Scientist: A glutamate sits amid the greasy helical face of our target, ribosomal protein uL29 from Metallosphaera tengchongensis. The binder is an antibody Fv, numbered sequentially along each chain.

Target: MKSRDHHRGRRAVSKLSKELRNKSDEELKKRLEELEADLIKNRAEARMGTLKNTSLIRNKRKEVAKILTIMGERKRSKRQST

Starting antibody: VH: EVQLQQSGAELVKPGASVKLSCKASGYTSRYYYIHWVKQRPGRGLEWIGRILPFLGLTKYNEKFKSKATLTVDKPSSTAYMQLSSLTSEDSAVYYCAREHFLGDPTFDYWGQGTTLTVSS VL: QAVVTQESALTTSPGETVTLTCRSSTGAVLDGNDVNWVQEKPDHLFTGLIGGTSNRLPGVPARFSGSLIGNKAALTITGAQTEDEAIYFCALYISNLWVFGGGTKLTVL

Colleague: That is the target's Glu36, with Ile40, Val64 and Leu68 on the same face and Arg43 and Arg47 further along. Every structure and binding effect here comes from computation, without measurement.

Scientist: One mutant changes heavy histidine 100 to asparagine and light glycine 32 to leucine. The histidine has no steady contact, and the glycine grazes target Ile40 and Ala44. Does it retain less affinity than the start?

Colleague: No, it is predicted to hold more, and becomes the incumbent. Asn100 and Leu32 touch no more than their predecessors. Heavy Pro105 shifts from target Ile40 to Arg43, and light Asp34 loses its salt bridge to Arg47. These contacts don't explain the gain, and neither change can be credited alone.

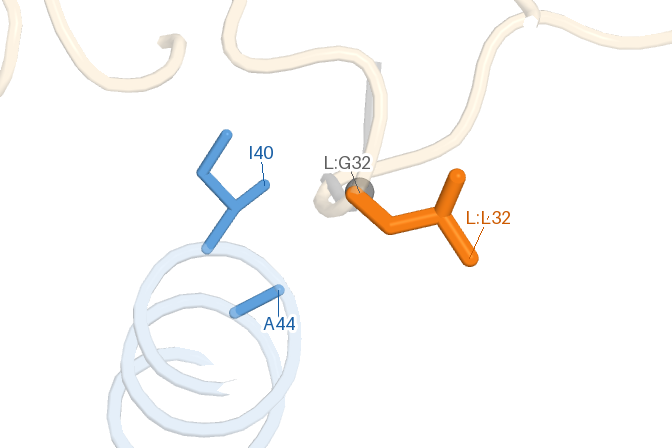
Light glycine 32 to leucine beside target Ile40 and Ala44, with the old side chain gray, the new one orange and the target blue. The close-ups each come from a single predicted structure, whose polar contacts are dashed; the discussion ignores those that don't recur across predictions.

Scientist: Light Asn96 just brushes target Ala37. What's the likely effect of asparagine 96 to lysine?

Colleague: Likely a gain in binding, so it joins the incumbent. The lysine lightly touches Ala37 and Glu33. No salt bridge forms, but a positive charge may suit this acidic stretch.

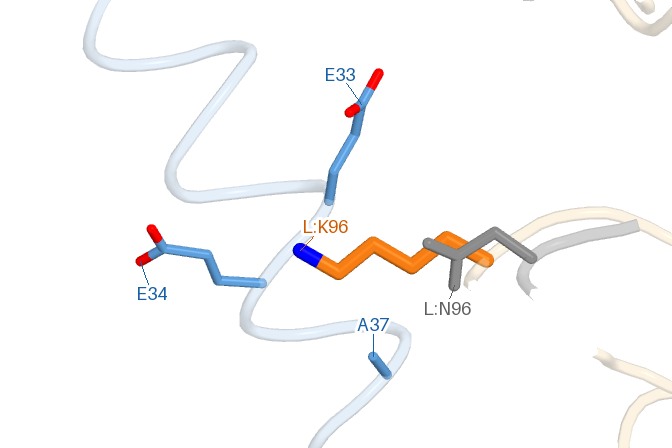
Light asparagine 96 to lysine near target Glu33, Glu34 and Ala37.

Scientist: Heavy Arg50 forms a salt bridge with target Glu36. Would arginine 50 to proline bind less well?

Colleague: Yes, far less well in the prediction, which finds no reliable binding arrangement. Proline cannot pair with the glutamate and may also distort the strand.

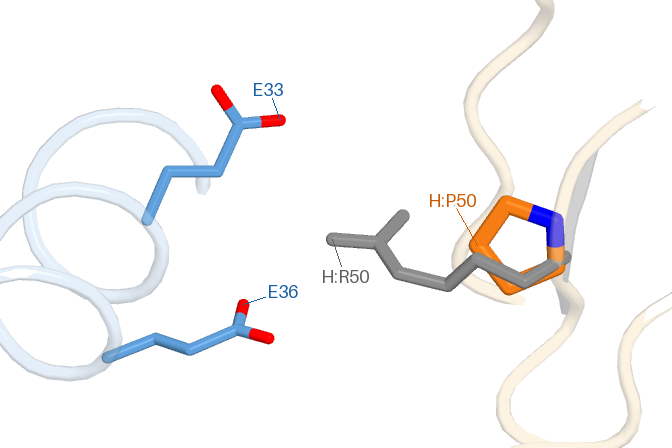
Heavy arginine 50 to proline, overlaid on the earlier pose, near target Glu33 and Glu36.

Scientist: If heavy arginine 50 to leucine were the only difference, at that same bridge, would binding remain the same?

Colleague: No, it is expected to fall steeply, again without a trustworthy pose. Leucine is easier on the backbone, so the shared problem is probably leaving Glu36 without its positive partner. Arg50 stays.

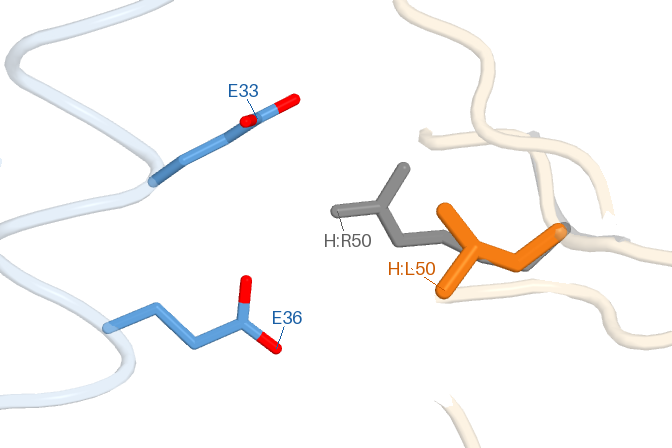
Heavy arginine 50 to leucine, overlaid on the earlier pose, near target Glu33 and Glu36.

Scientist: Heavy Phe101 rests against target Glu36 and Val64. Does phenylalanine 101 to arginine retain less affinity?

Colleague: Yes, much less, as modelled. The arginine only skims Glu36 and Arg43, and heavy Arg30 loses its hold on target Ala65 and Leu68. The ring probably fills a nonpolar space that suits a charged group poorly.

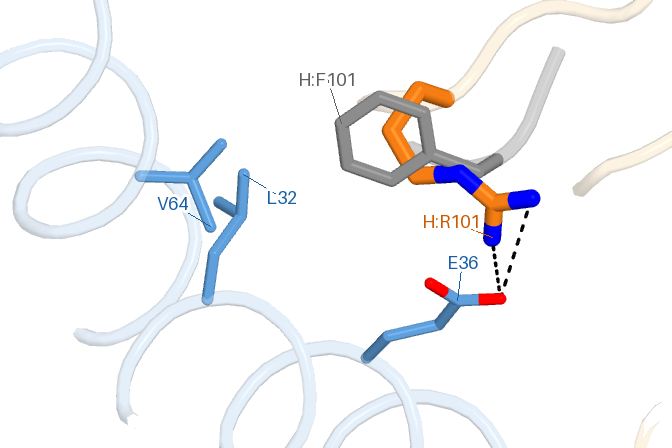
Heavy phenylalanine 101 to arginine among target Leu32, Glu36 and Val64.

Scientist: Heavy Phe54 lies on target Leu68, and heavy Leu57 on Met71. What's the likely effect of phenylalanine 54 to leucine with leucine 57 to isoleucine?

Colleague: Likely a large loss. Leu54 hardly reaches Leu68, Ile57 settles against Lys29, and heavy Arg30 also slips off Leu68. Thinner coverage of that leucine might contribute, but the two changes aren't separated.

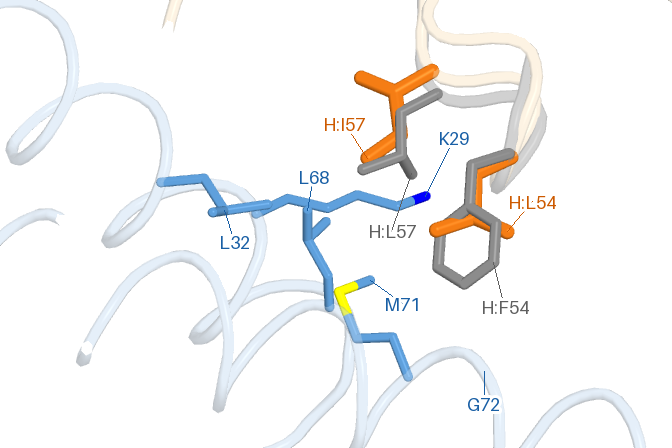
Heavy phenylalanine 54 to leucine and leucine 57 to isoleucine near target Lys29, Leu68 and Met71.

Scientist: Heavy Arg30 hydrogen-bonds to target Thr69 and the Ala65 backbone while lying along Leu68. Heavy Pro105 contacts Ile40 in the incumbent. Would arginine 30 to methionine with proline 105 to leucine bind less well?

Colleague: Yes, predicted binding drops, so we keep neither. Methionine preserves the Leu68 contact but cannot make those hydrogen bonds, and Leu105 finds no steady partner. Either loss could matter.

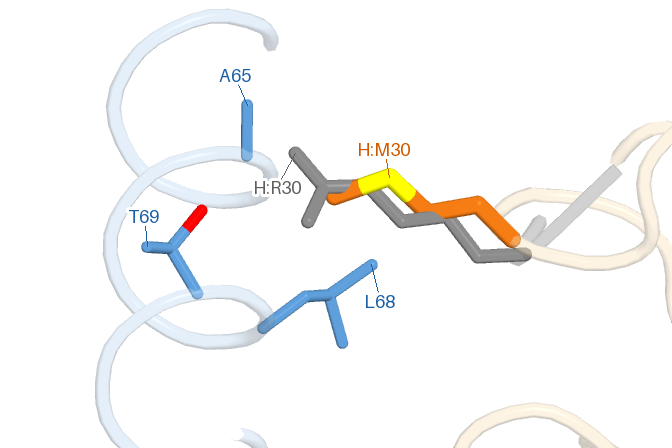
Heavy arginine 30 to methionine beside target Ala65, Leu68 and Thr69.

Scientist: Light Asp31 holds target Arg47 by a salt bridge and a backbone hydrogen bond, and touches Ala44 and Met48. With aspartate 31 to tyrosine, would binding remain the same?

Colleague: Yes, about the same by prediction, so the incumbent stands. Tyrosine lies against all three residues, and that packing may make up for the lost polar bonds.

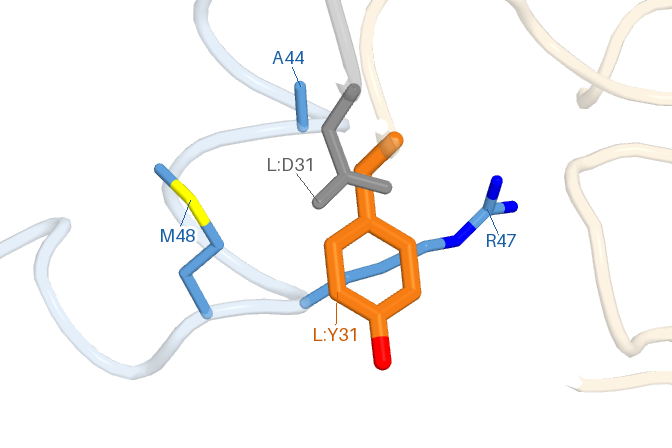
Light aspartate 31 to tyrosine against target Ala44, Arg47 and Met48.

Scientist: Back to heavy Phe101, on target Glu36 and Val64. Does phenylalanine 101 to lysine retain less affinity?

Colleague: Yes, far less is predicted. Lysine does form a salt bridge with Glu36, but the Val64 contact disappears, and heavy Arg30 and Tyr33 lose packing too. As with arginine, charge seems a poor substitute for the ring.

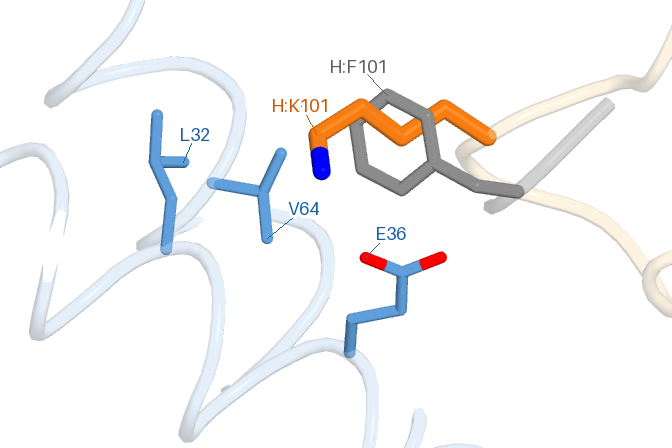
Heavy phenylalanine 101 to lysine among target Leu32, Glu36 and Val64.

Scientist: Light Thr53 makes glancing contact with target Arg47. What's the likely effect of threonine 53 to serine?

Colleague: Likely no real change, and it isn't adopted. Serine has no steady contact, suggesting that the missing methyl contributes little.

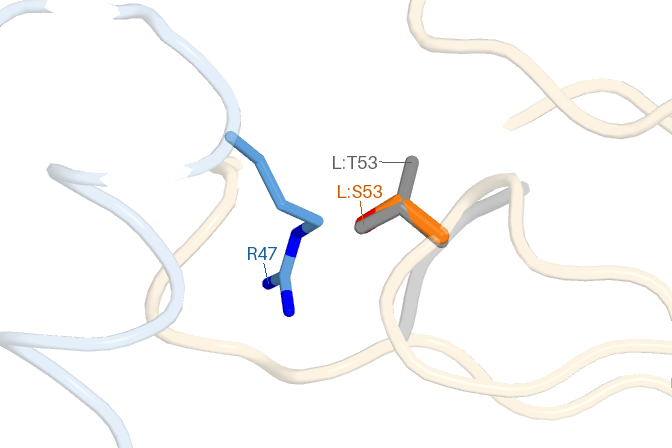
Light threonine 53 to serine near target Arg47.

Scientist: Heavy Tyr33 both presses on and hydrogen-bonds to target Glu36, while heavy Leu52 grazes Leu68. Would tyrosine 33 to arginine with leucine 52 to isoleucine bind less well?

Colleague: Yes, the computed loss is large, and no dependable pose emerges. Replacing the ring with another positive charge near heavy Arg50 may disrupt the fit around Glu36, though the isoleucine could share responsibility.

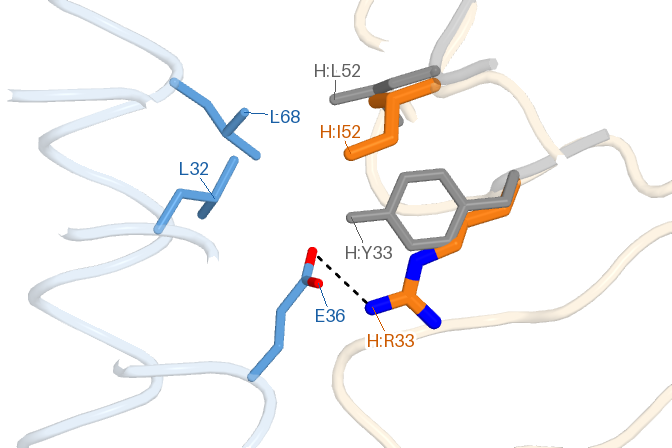
Heavy tyrosine 33 to arginine and leucine 52 to isoleucine near target Leu32, Glu36 and Leu68.

Scientist: Light Asp34 now sits against target Ile40. If aspartate 34 to asparagine were the only difference, would binding remain the same?

Colleague: No, it is predicted to increase, making this the incumbent. Asparagine touches Ile40 only faintly, so extra packing isn't the explanation. The aspartate no longer pairs with Arg47, and removing an unpaired charge beside a hydrophobic residue plausibly helps.

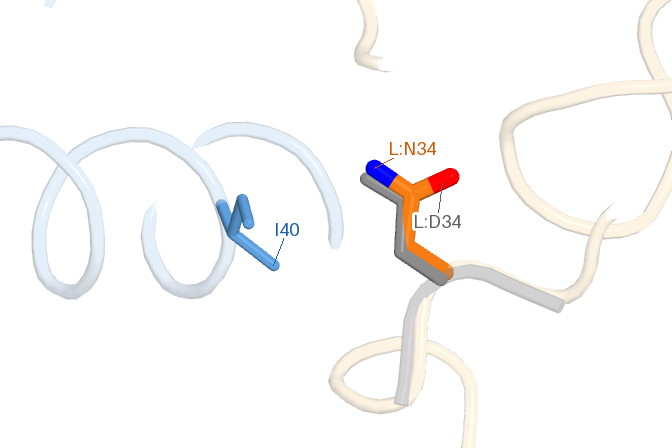
Light aspartate 34 to asparagine beside target Ile40.

Scientist: Light Asn55 is just within reach of target Arg47. Does asparagine 55 to aspartate retain less affinity?

Colleague: No, the model has it about level, and we keep asparagine. The aspartate makes no steady contact, so it is probably too peripheral to use the arginine's charge.

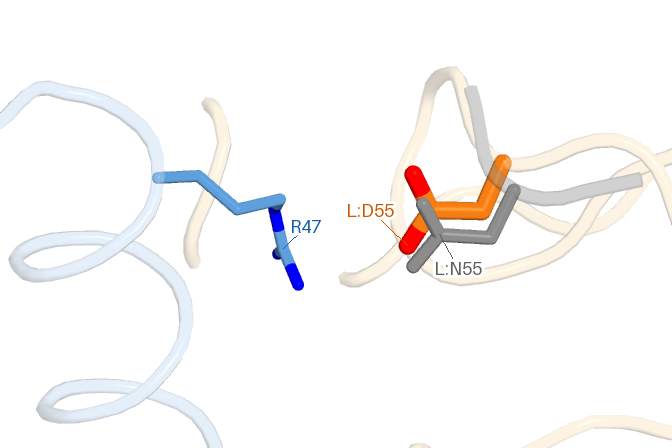
Light asparagine 55 to aspartate near target Arg47.

Scientist: Heavy Pro105 meets target Ile40, and light Asp31 meets Ala44 and Arg47. What's the likely effect of proline 105 to leucine with aspartate 31 to glutamate?

Colleague: Likely little difference, so neither is kept. Leu105 contacts Ile40, while Glu31 preserves the bonds to Arg47 and reaches Met48. Elsewhere, heavy Lys59 loses its bridge to target Glu33. Tolerance of Leu105 here hints that losing heavy Arg30 hurt the earlier pair, although the backgrounds differ.

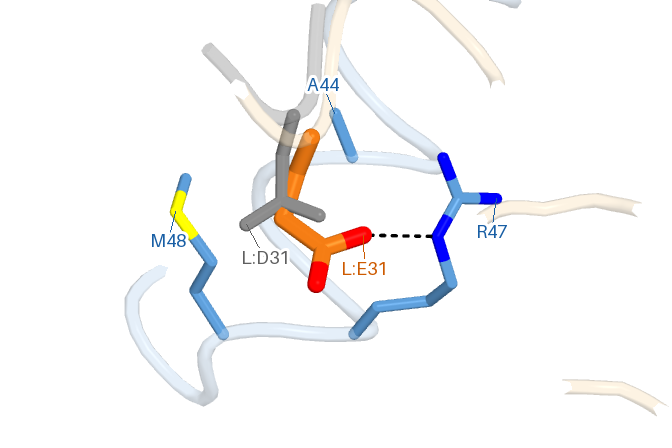
Light aspartate 31 to glutamate against target Ala44, Arg47 and Met48.

Scientist: Heavy Leu102 nestles against target Arg61 and Val64, and its backbone hydrogen-bonds to Arg43 and Arg61. Would leucine 102 to tyrosine bind less well?

Colleague: No, about as well in the model, leaving the incumbent unchanged. Tyrosine keeps the backbone bond to Arg43 and both packs and hydrogen-bonds with Arg61, perhaps offsetting lost contact with Val64.

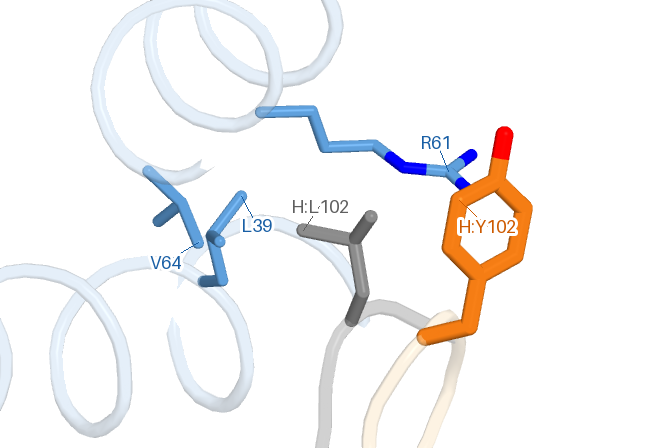
Heavy leucine 102 to tyrosine near target Leu39, Arg61 and Val64.

Scientist: Heavy Phe54 covers target Leu68 and Gly72, and heavy Leu57 touches Met71. With phenylalanine 54 to glutamine and leucine 57 to isoleucine, would binding remain the same?

Colleague: Yes, roughly, by prediction, and the incumbent stays. Gln54 only brushes Leu68 and Lys75, while Ile57 spans Lys29 and Met71. So the ring seems dispensable here, and thin coverage of Leu68 can't fully explain the earlier drop. Leu54 itself or the different background may account for it.

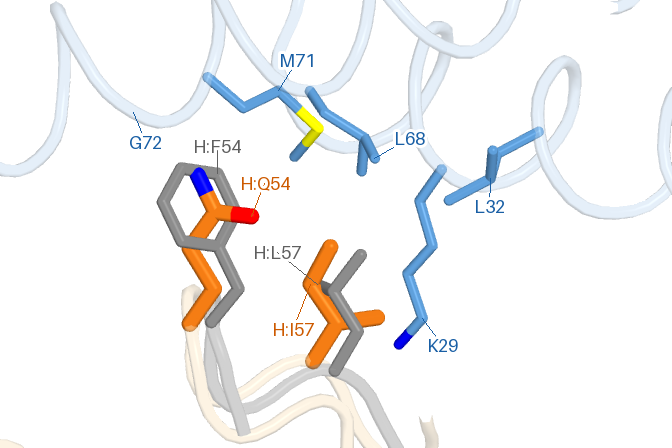
Heavy phenylalanine 54 to glutamine and leucine 57 to isoleucine near target Lys29, Leu68, Met71 and Gly72.

Scientist: Heavy Leu55 lies on target Leu68 and Met71, with a backbone hydrogen bond to Lys75. Does leucine 55 to glutamine retain less affinity?

Colleague: Yes, it is predicted to retain less. Glutamine keeps those contacts and adds hydrogen bonds to the backbone of Leu68 and Gly72, but heavy Lys59 and light Asp31 each lose a polar link. The new bonds may not repay the cost of pulling an amide out of water onto a greasy patch.

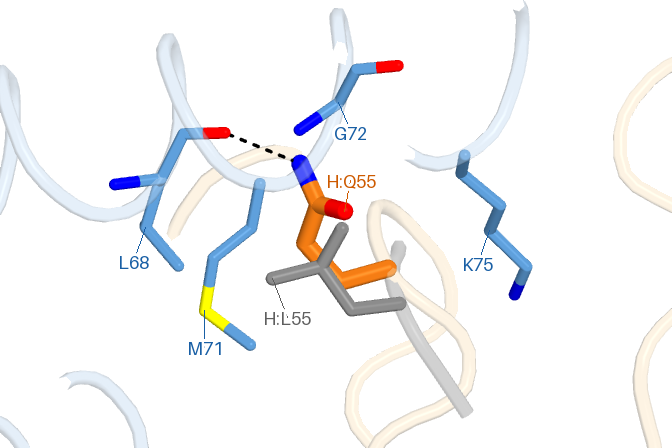
Heavy leucine 55 to glutamine against target Leu68, Met71, Gly72 and Lys75.

Scientist: What's the likely effect of heavy leucine 102 to glutamate, where the leucine meets target Arg43, Arg61 and Val64?

Colleague: Likely no real change, so leucine remains. Glutamate keeps only the backbone bond to Arg43, with no salt bridge. Since all three side chains share that bond, the backbone may matter most here.

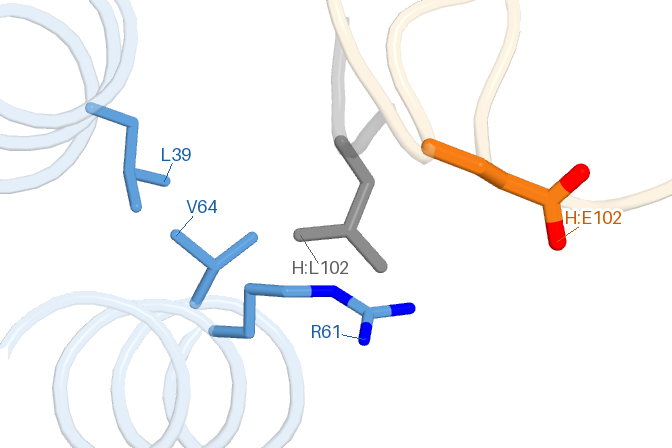
Heavy leucine 102 to glutamate near target Leu39, Arg61 and Val64.

Scientist: Which design comes out best overall?

Colleague: The one carrying heavy histidine 100 to asparagine, plus light glycine 32 to leucine, aspartate 34 to asparagine and asparagine 96 to lysine. It is predicted to bind far better than the start, with a confidently modelled interface.

Its sequence: VH: EVQLQQSGAELVKPGASVKLSCKASGYTSRYYYIHWVKQRPGRGLEWIGRILPFLGLTKYNEKFKSKATLTVDKPSSTAYMQLSSLTSEDSAVYYCARENFLGDPTFDYWGQGTTLTVSS VL: QAVVTQESALTTSPGETVTLTCRSSTGAVLDLNNVNWVQEKPDHLFTGLIGGTSNRLPGVPARFSGSLIGNKAALTITGAQTEDEAIYFCALYISKLWVFGGGTKLTVL

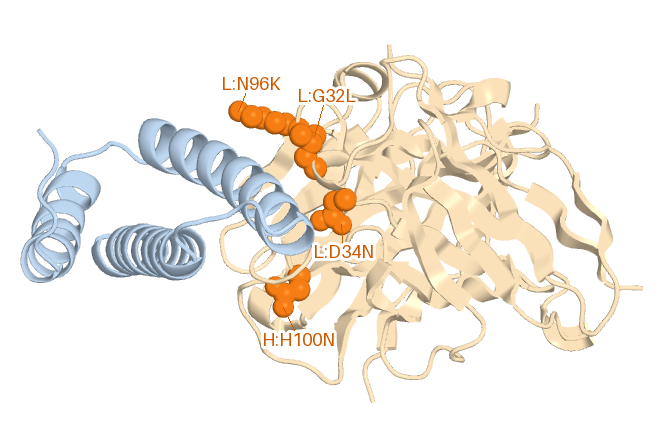
The whole final complex, with the target pale blue, the antibody pale orange and side chains that differ from the start as orange spheres.

Scientist: So what does this target want from a binder?

Colleague: The predictions favor surrounding target Glu36 with a positive charge at heavy 50, a phenylalanine at heavy 101 that also reaches Val64, and probably the tyrosine at heavy 33. They favor hydrophobic heavy Leu55 on Leu68 and Met71 and, less certainly, heavy Arg30 bonding to Ala65 and Thr69. The backbone of heavy 102 and 103 holds Arg43, and heavy Asp104 pairs with Arg47, while the side chains at heavy 102 and light 31 have latitude.

The predicted gains come around that core, with neutral light 34 beside Ile40, positive light 96 near Glu33, and the unseparated pair of heavy Asn100 and light Leu32. The predictions argue against removing the charge at heavy 50, putting one at heavy 101, or trading the hydrophobic side chain at heavy 55 for extra hydrogen bonds.